Nanobody mutations against an Actinomycetes Knr4/Smi1-like domain-containing protein

The target was a Knr4/Smi1-like domain-containing protein from Actinomycetes: MALPPDLLARLDAAVALYGAGEPATRGQLEEAVRGLRVALDPGYVELVGRHGGCFVGVPVHGLRNAPLLEDTDVATLTRTFRRDGWDVAEEGLVIGFDGSGNPLVVTNDGPVVTSDHDTGERYVLAETFADLLDQNVPDLAPPEGER

The starting nanobody, numbered sequentially rather than by an antibody scheme, was: QVQLVETGGGLVQPGGSLRLSCTASGFDFNVYAMRWVRQAPGKGLEWLSGIFPGGTMTTYADSVKGRFTISRDNAKNTLYLQMNSLQPDDTAVYFCAASLPFGSMSSVSEDDIDYWGQGTQVTVSS

Predicted complex (target, then binder):
């Protein structure tokens, strides 16, 4: 289990609200990213395997995304950012982009990074994919029975 | 009944500051992306800034980056825009807007917005 159970419960609640994509297996993800030289983060694989591409306070593209997300699979997204000259996109898998169009990159080494399109400056957004999710998942009302 | 009500506009001299507020009611503010938009006299809508429901991911148009700061207080159902170093070409009606996320926070169609505020006038005059 790559995601902490309490985080996973919060992610489930967010997906119940925002909608799910179509789950993808590790094998399907590996096939889709073949040739991109990416390491699939275990937490990313777990989330997309459970809910598909989804919005959980931050966009996480899979192979088939929830309707709220743009209909671009994670492999196509990664190729597009690399083709368009984003150096950080070479460091791993581009799982989404922020509101300014900057890529969210889960690096092969673990940290999640972006690049500011205005300055070209590289930023570390979170030390791990799980930390990125924890920082962004909205605080939703707990299920009945806890309050 | 959904309402978004902007306050804090007014007349300010160049180089001055203003803080706009947008108070929401009638919907679950916590789960909406929020945005600031302005319309200068005789011009179209200009998208300025957006903020994700969690409040940690923000975006800014190049024209306001470094001068404006978006924030939200989900406990108060309120969106803010701190505007510093104001110049005459910042003169406009400023609107808050709400949408369920998301395709793109940086590429916004009017059709993607679920709720609009009424707007507040900001005038920067020497």
């Amino acid at each position: 289990m790559a995601l902490p159970p309490d985080l996973l419960a919060r992610l489930d609640a967010a997906v119940a609200l925002y909608g799910a994509g179509e789950p993808a297996t590790r094998g399907q993800l590996e096939e889709a990213v073949r040739g991109l030289r990416v390491a699939l983060d275990p937490g990313y694989v777990e989330l997309v395997g459970r809910h598909g591409g989804c919005f959980v306070g931050v966009p996480v593209h899979g192979l088939r995304n929830a309707p709220l997300l743009e209909d671009t699979d994670v492999a196509t997204l990664t190729r597009t950012f690399r083709r368009d000259g984003w150096d950080v996109a070479e460091e791993g898998l581009v799982i989404g982009f922020d509101g300014s169009g900057n890529p969210l990159v889960v690096t092969n080494d673990g940290p999640v990074v972006t690049s500011d399109h205005d300055t070209g400056e590289r930023y570390v957004l979170a030390e791990t994919f799980a930390d990125l999710l924890d920082q962004n998942v909205p605080d939703l009302a707990p299920p009945e029975g806890e309050r | 009944q959904v309402q978004l009500v902007e306050t804090g506009g007014g007349l300010v001299q160049p180089g001055g500051s203003l803080r706009l507020s947008c108070t929401a009611s009638g919907f679950d503010f916590n789960v909406y992306a929020m945005r600031w938009v302005r319309q200068a006299p005789g011009k179209g809508l200009e998208w300025l800034s957006g903020i994700f429901p969690g409040g940690t991911m923000t975006t800014y148009a190049d024209s306001v980056k470094g001068r404006f700061t978006i924030s939200r207080d989900n406990a108060k159902n309120t969106l803010y825009l701190q505007m510093n170093s104001l110049q005459p070409d910042d003169t406009a009606v400023y609107f808050c807007a709400a949408s369920l996320p998301f395709g793109s926070m940086s590429s916004v169609s009017e059709d993607d917005i679920d709720y609009w505020g009424q707007g507040t006038q900001v005038t920067v005059s020497s």

All structures and binding outcomes here were computed predictions, and none was measured.

Following M57I in CDR2 and P101I in CDR3, the target was predicted to be bound better than by the starting design. Binder Met57 had rested against target Val58, Asp98 and Leu104, whereas Ile57 kept only Val58. Binder Pro101 had met target Tyr18, Phe55 and Leu68, whereas Ile101 only grazed Leu68. These reduced contacts did not explain the gain, and neither mutation could be credited alone. The double mutant became the baseline, the design on which further mutations were made.

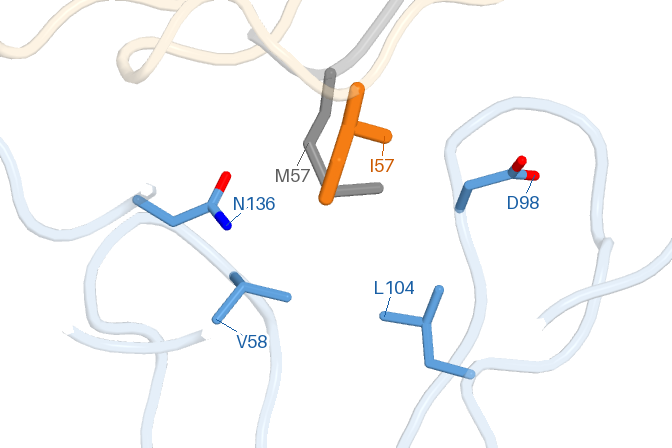
M57I, with the old side chain in gray, the new one in orange, and target Val58, Asp98, Leu104 and Asn136 in blue. Each close-up shows one of several predicted models, with close polar atoms joined by dashes; only those that persist from model to model count as bonds in the text.

F52S in CDR2 with S106L in CDR3 probably left the nanobody binding much less tightly than the baseline, by prediction. Binder Phe52 had lain against target Phe55, while Ser106 had only brushed target Gly99. The mutant could not be placed reliably and was dropped. Loss of the aromatic pairing was a plausible cause, though the bulkier Leu106 may have contributed.

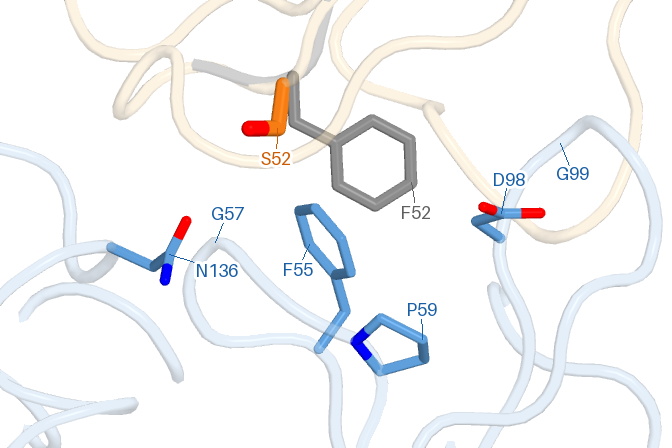
F52S, with target Phe55, Gly57, Pro59 and Asp98.

T59D in CDR2 was evaluated for its effect on binding, and the computed call was strongly unfavorable. Binder Thr59 had sat against target Gly99 and Ser100, and with Asp59 no dependable pose emerged. A carboxylate so near target Asp98 may have been repelled. The baseline was unchanged.

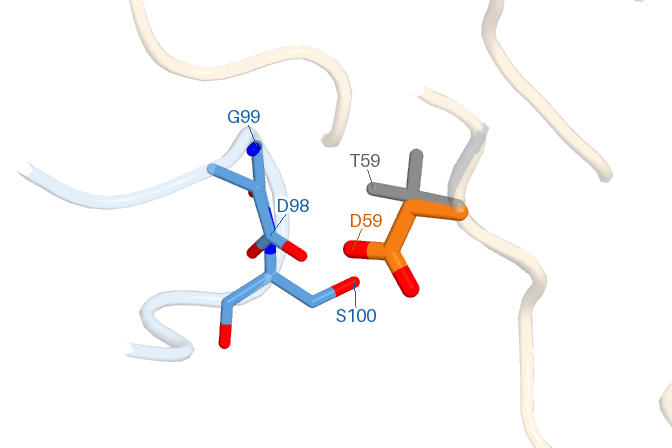
T59D laid onto the earlier design's pose, with target Asp98, Gly99 and Ser100.

For N30Y in CDR1, the direction of predicted binding was downward. Binder Asn30 had scarcely reached target Pro138 and Asp139. Tyr30 leaned on target Asp139 and Leu140 and hydrogen-bonded to the Leu140 backbone. The added contacts did not account for the decline, and the mutation was not kept.

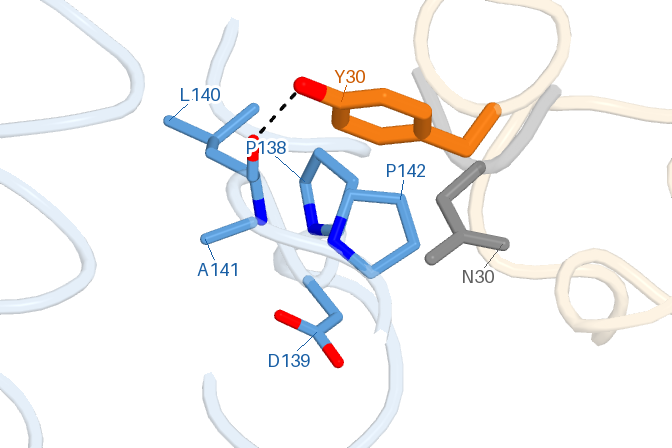
N30Y, with the target stretch from Pro138 to Pro142.

Following T59Y, the target was expected to be bound far better than by the baseline. Binder Tyr59 kept the threonine's contacts with target Gly99 and Ser100 and added Asp98, while binder Met105 stopped packing against Gly99. Glycine leaves the backbone exposed, so a broad, flat ring plausibly covered this turn better than a short side chain, without the charge of aspartate. This mutant became the baseline.

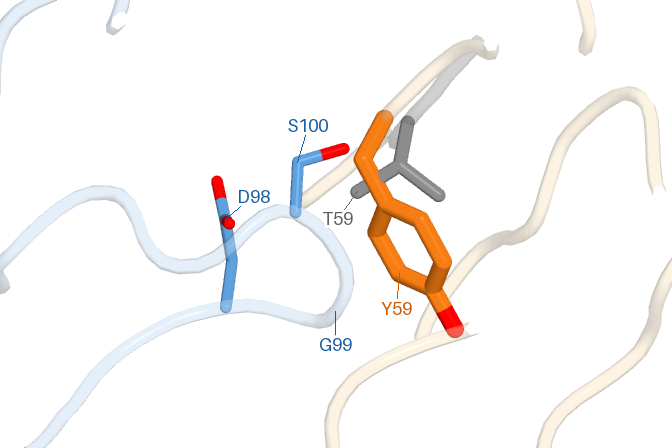
T59Y, with target Asp98, Gly99 and Ser100.

M105F in CDR3 probably left the nanobody binding about as tightly, as modelled. Binder Met105 had shared a backbone-to-backbone hydrogen bond with target Gly99, and Phe105 made no persistent contact with the target. The position therefore seemed to contribute little in this setting. Met105 was retained.

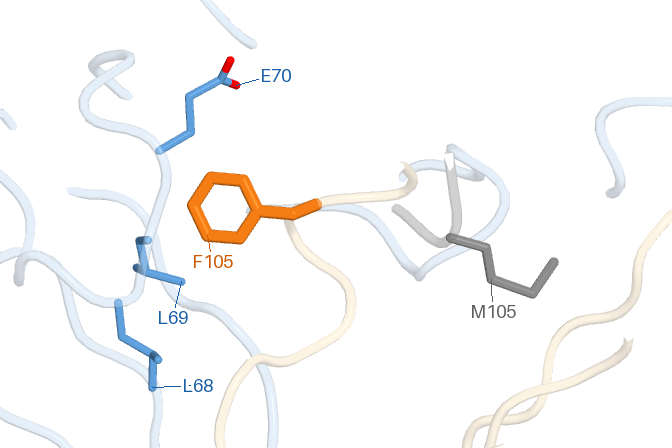
M105F, with the old binder laid onto the new pose beside target Leu68, Leu69 and Glu70.

F102L in CDR3 was assessed against the baseline, and the call on predicted binding was neutral. Binder Phe102 had touched target Tyr18, Phe55 and Leu68, while the smaller Leu102 reached only Phe55. New contacts from binder Phe52 to target Asp98 and from binder Leu100 to target Tyr18 may have compensated. The mutation was not carried forward.

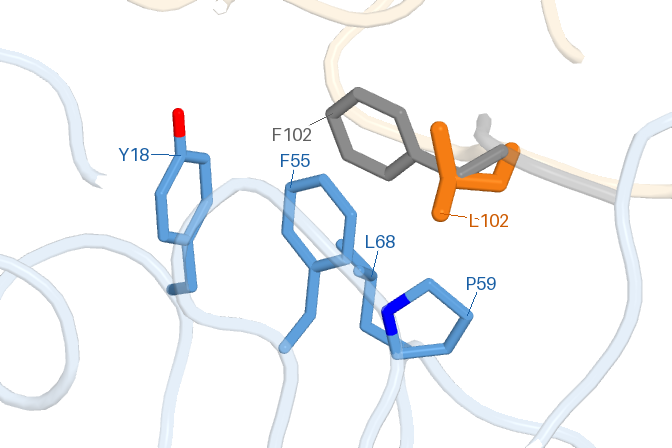
F102L, with target Tyr18, Phe55, Pro59 and Leu68.

For I57N, predicted binding moved sharply downward. Binder Ile57 had nestled against target Val58, and the Asn57 mutant had no trustworthy placement. Asparagine is similar in size but polar, so this spot, which had accepted both methionine and isoleucine, appeared to need a hydrophobic side chain. Ile57 stayed.

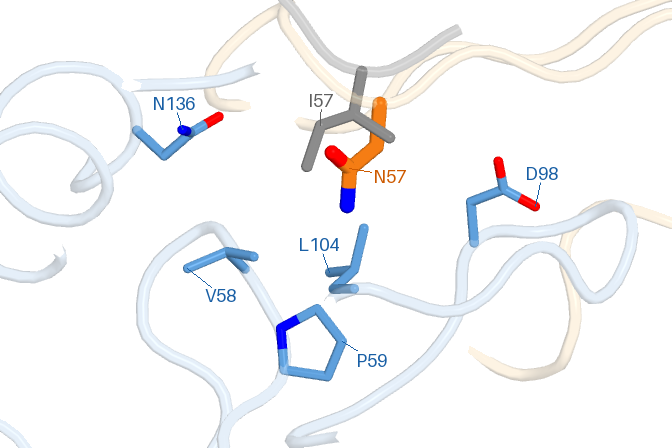
I57N laid onto the earlier design's pose, with target Val58, Pro59, Asp98 and Leu104.

Following N30R, the target was predicted to be bound better than by the baseline, in which binder Asn30 hydrogen-bonded to the backbone of target Asp139. Arg30 kept that bond, added one to the backbone of target Ala141 and lay along Leu140. Elsewhere, binder Phe52 and Lys65 gained packing against target Asp98 and Asp116 respectively, and binder Val31 lost target Pro138. A long, flexible, positive hydrogen-bond donor may have suited this acidic loop better than either the short asparagine or the rigid tyrosine. Arg30 joined the baseline.

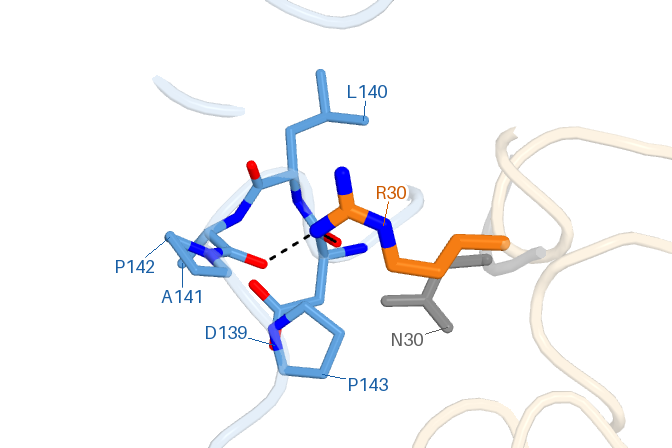
N30R, with the target stretch from Asp139 to Pro143.

R30V with I57S probably left the nanobody binding far less tightly, according to the prediction. Binder Val30 lost the arginine's hold on target Asp139 to Ala141 and met Leu17 instead, while binder Ser57 gave up target Val58 and only skimmed Gly57. The pose shifted, bringing binder Phe52 onto target Gly99. Binder Val31 lost its backbone hydrogen bond to target Tyr18, and binder Lys65 lost its packing against target Asp116 and a salt bridge with Asp118. Either mutation could have been responsible, and both were discarded.

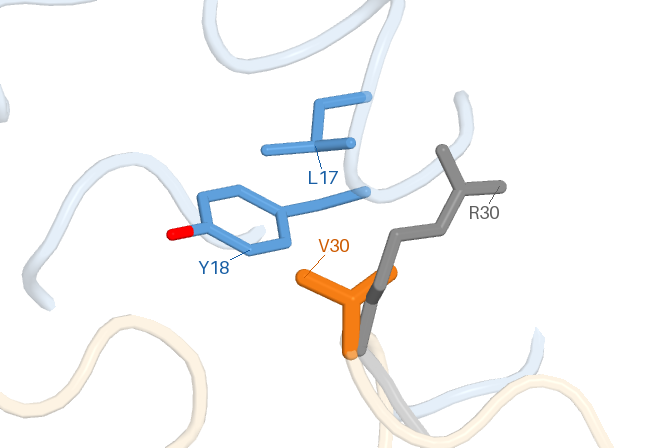
R30V, with the old binder laid onto the new pose beside target Leu17 and Tyr18.

The reversion Y59T was evaluated for its effect on binding, and the modelled call was strongly unfavorable. Binder Thr59 still met target Gly99 and Ser100 but no longer reached Asp98. Binder Phe52 also lost its packing against target Pro59, as did binder Lys65 against target Asp116, suggesting that the tyrosine helped seat other residues too. Tyr59 was kept.

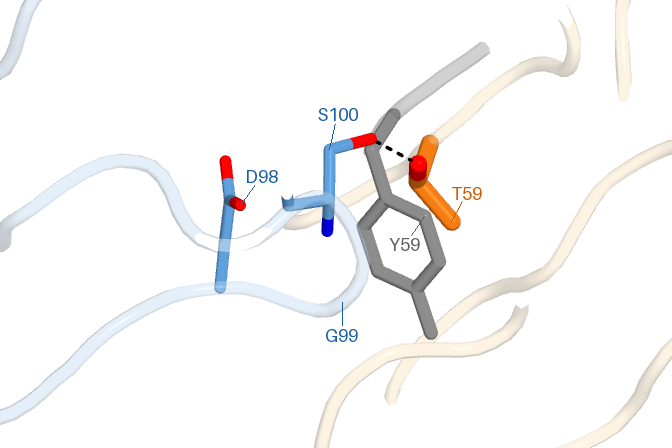
Y59T, with target Asp98, Gly99 and Ser100.

For I57T with T58K, both in CDR2, the direction of predicted binding was steeply downward. Binder Ile57 had contacted target Val58, and Thr58 had lightly touched target Asp98. The mutant found no convincing pose and was set aside. The result agreed with the other polar replacements at position 57, although the effect of Lys58 was not separated.

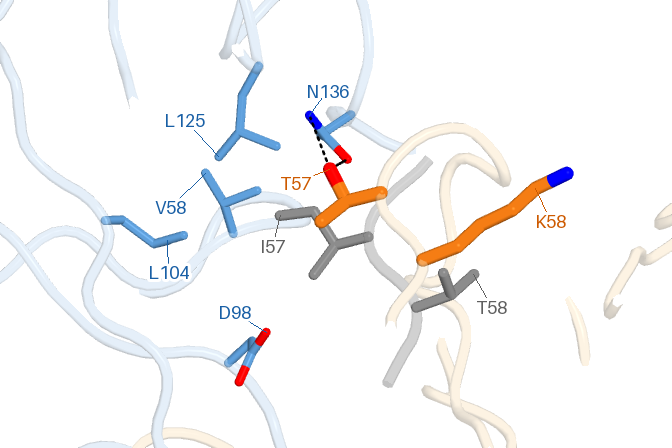
I57T and T58K, with target Val58, Asp98, Leu104 and Leu125.

Following P53D in CDR2 and S104V in CDR3, the target was expected to be bound far worse than by the baseline. Binder Pro53 had pressed against target Phe55, and Ser104 had made marginal contact with target Phe97 and Gly99. No reliable complex was obtained. Trading a nonpolar ring for a charge beside Phe55 may have been costly, but Val104 could not be excluded as a cause. Neither mutation was kept.

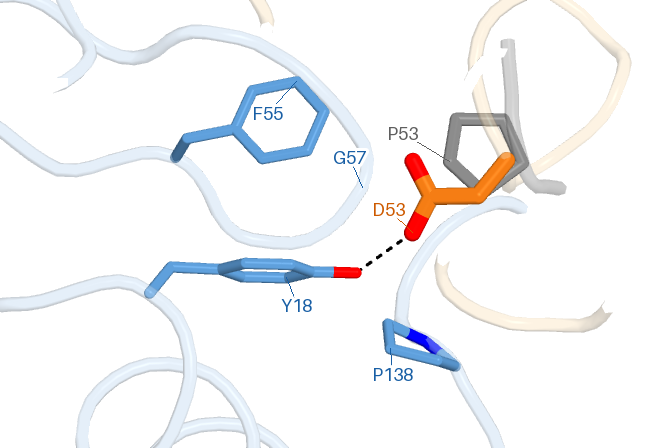
P53D, with target Tyr18, Phe55, Gly57 and Pro138.

R30L with Y59V probably left the nanobody binding much less tightly, as computed. The pair removed binder Arg30, with its hydrogen bonds to the target backbone at Asp139 and Ala141, and binder Tyr59, which had covered target Asp98 to Ser100. The pose was too uncertain to assign new contacts. Neither aliphatic side chain could offer those hydrogen bonds or a flat ring, but their shares of the loss were unknown. The baseline stood.

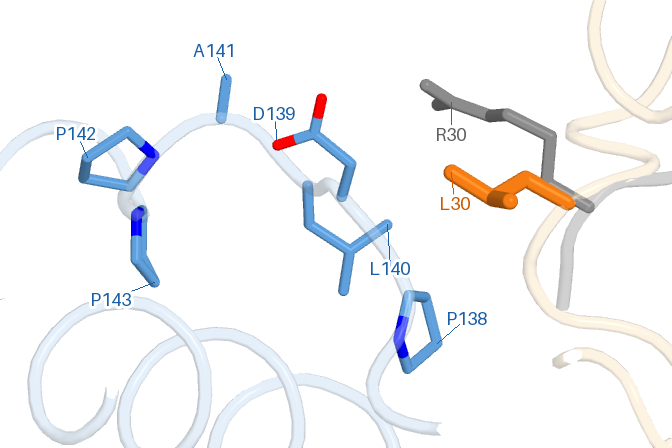
R30L, with the target stretch from Pro138 to Pro143.

G54K in CDR2 with F102E in CDR3 was evaluated, and the call on predicted binding was favorable. Binder Gly54 had hardly touched target Gln135 and Asn136. Lys54 ran along target Gln135, Asn136, Val137 and Pro138 and formed a salt bridge with Asp139, despite approaching the like charge of target Arg10. Binder Glu102 kept target Phe55 but lost Tyr18 and Leu68. Binder Val31, Phe52 and Pro53 gained target Pro138, Val58 and Gly57 respectively, while binder Ile57 lost Val58. The lysine's contacts offered a plausible explanation, but neither mutation was tried alone. Both were carried forward.

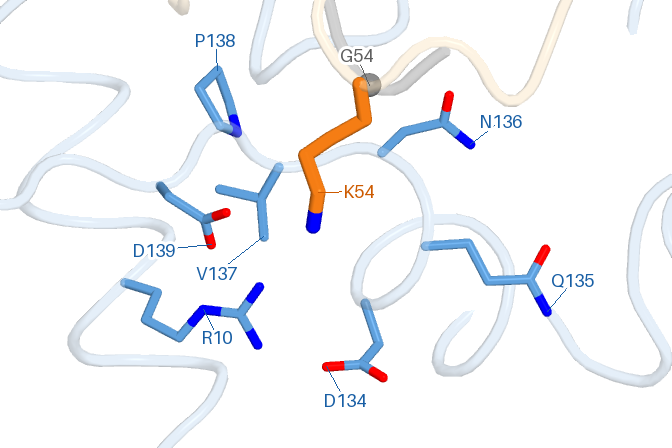
G54K, with target Arg10 and the stretch from Asp134 to Asp139.

The best design overall carried N30R, G54K, M57I, T59Y, P101I and F102E. It had a confidently modelled interface and was predicted to bind far better than the starting design. Its sequence was: QVQLVETGGGLVQPGGSLRLSCTASGFDFRVYAMRWVRQAPGKGLEWLSGIFPKGTITYYADSVKGRFTISRDNAKNTLYLQMNSLQPDDTAVYFCAASLIEGSMSSVSEDDIDYWGQGTQVTVSS

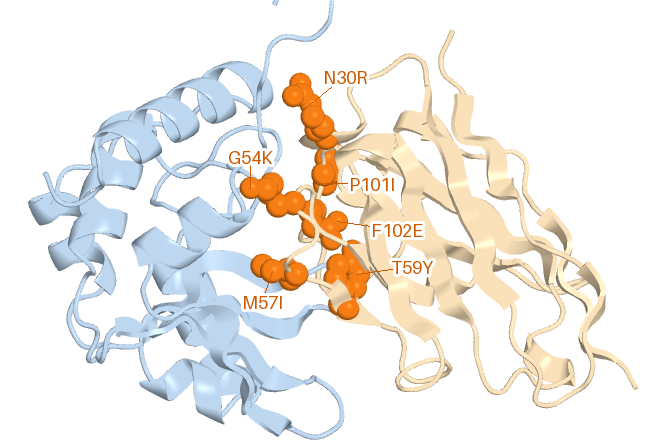
The whole final complex, with the target in pale blue, the binder in pale orange and the side chains that differ from the start as orange spheres.

The predictions favored an interface centered on CDR2. The clearest preferences were tyrosine at binder position 59, over target Asp98 to Ser100, and a hydrophobic residue such as isoleucine at 57, which met target Val58 in earlier baselines and Asn136 in the final design. Along the target stretch from Gln135 to Ala141 they favored long, positive binder side chains: Arg30 and, on evidence from a double mutant only, Lys54. The rings of binder Phe52 and Pro53, near target Phe55 to Pro59, appeared worth keeping, although each was changed only as part of a pair. CDR3 positions 101, 102 and 105 were more tolerant. The predictions argued against polar residues at 57, short or acidic ones at 59, and tyrosine at 30, where valine and leucine were also suspect but never tested alone.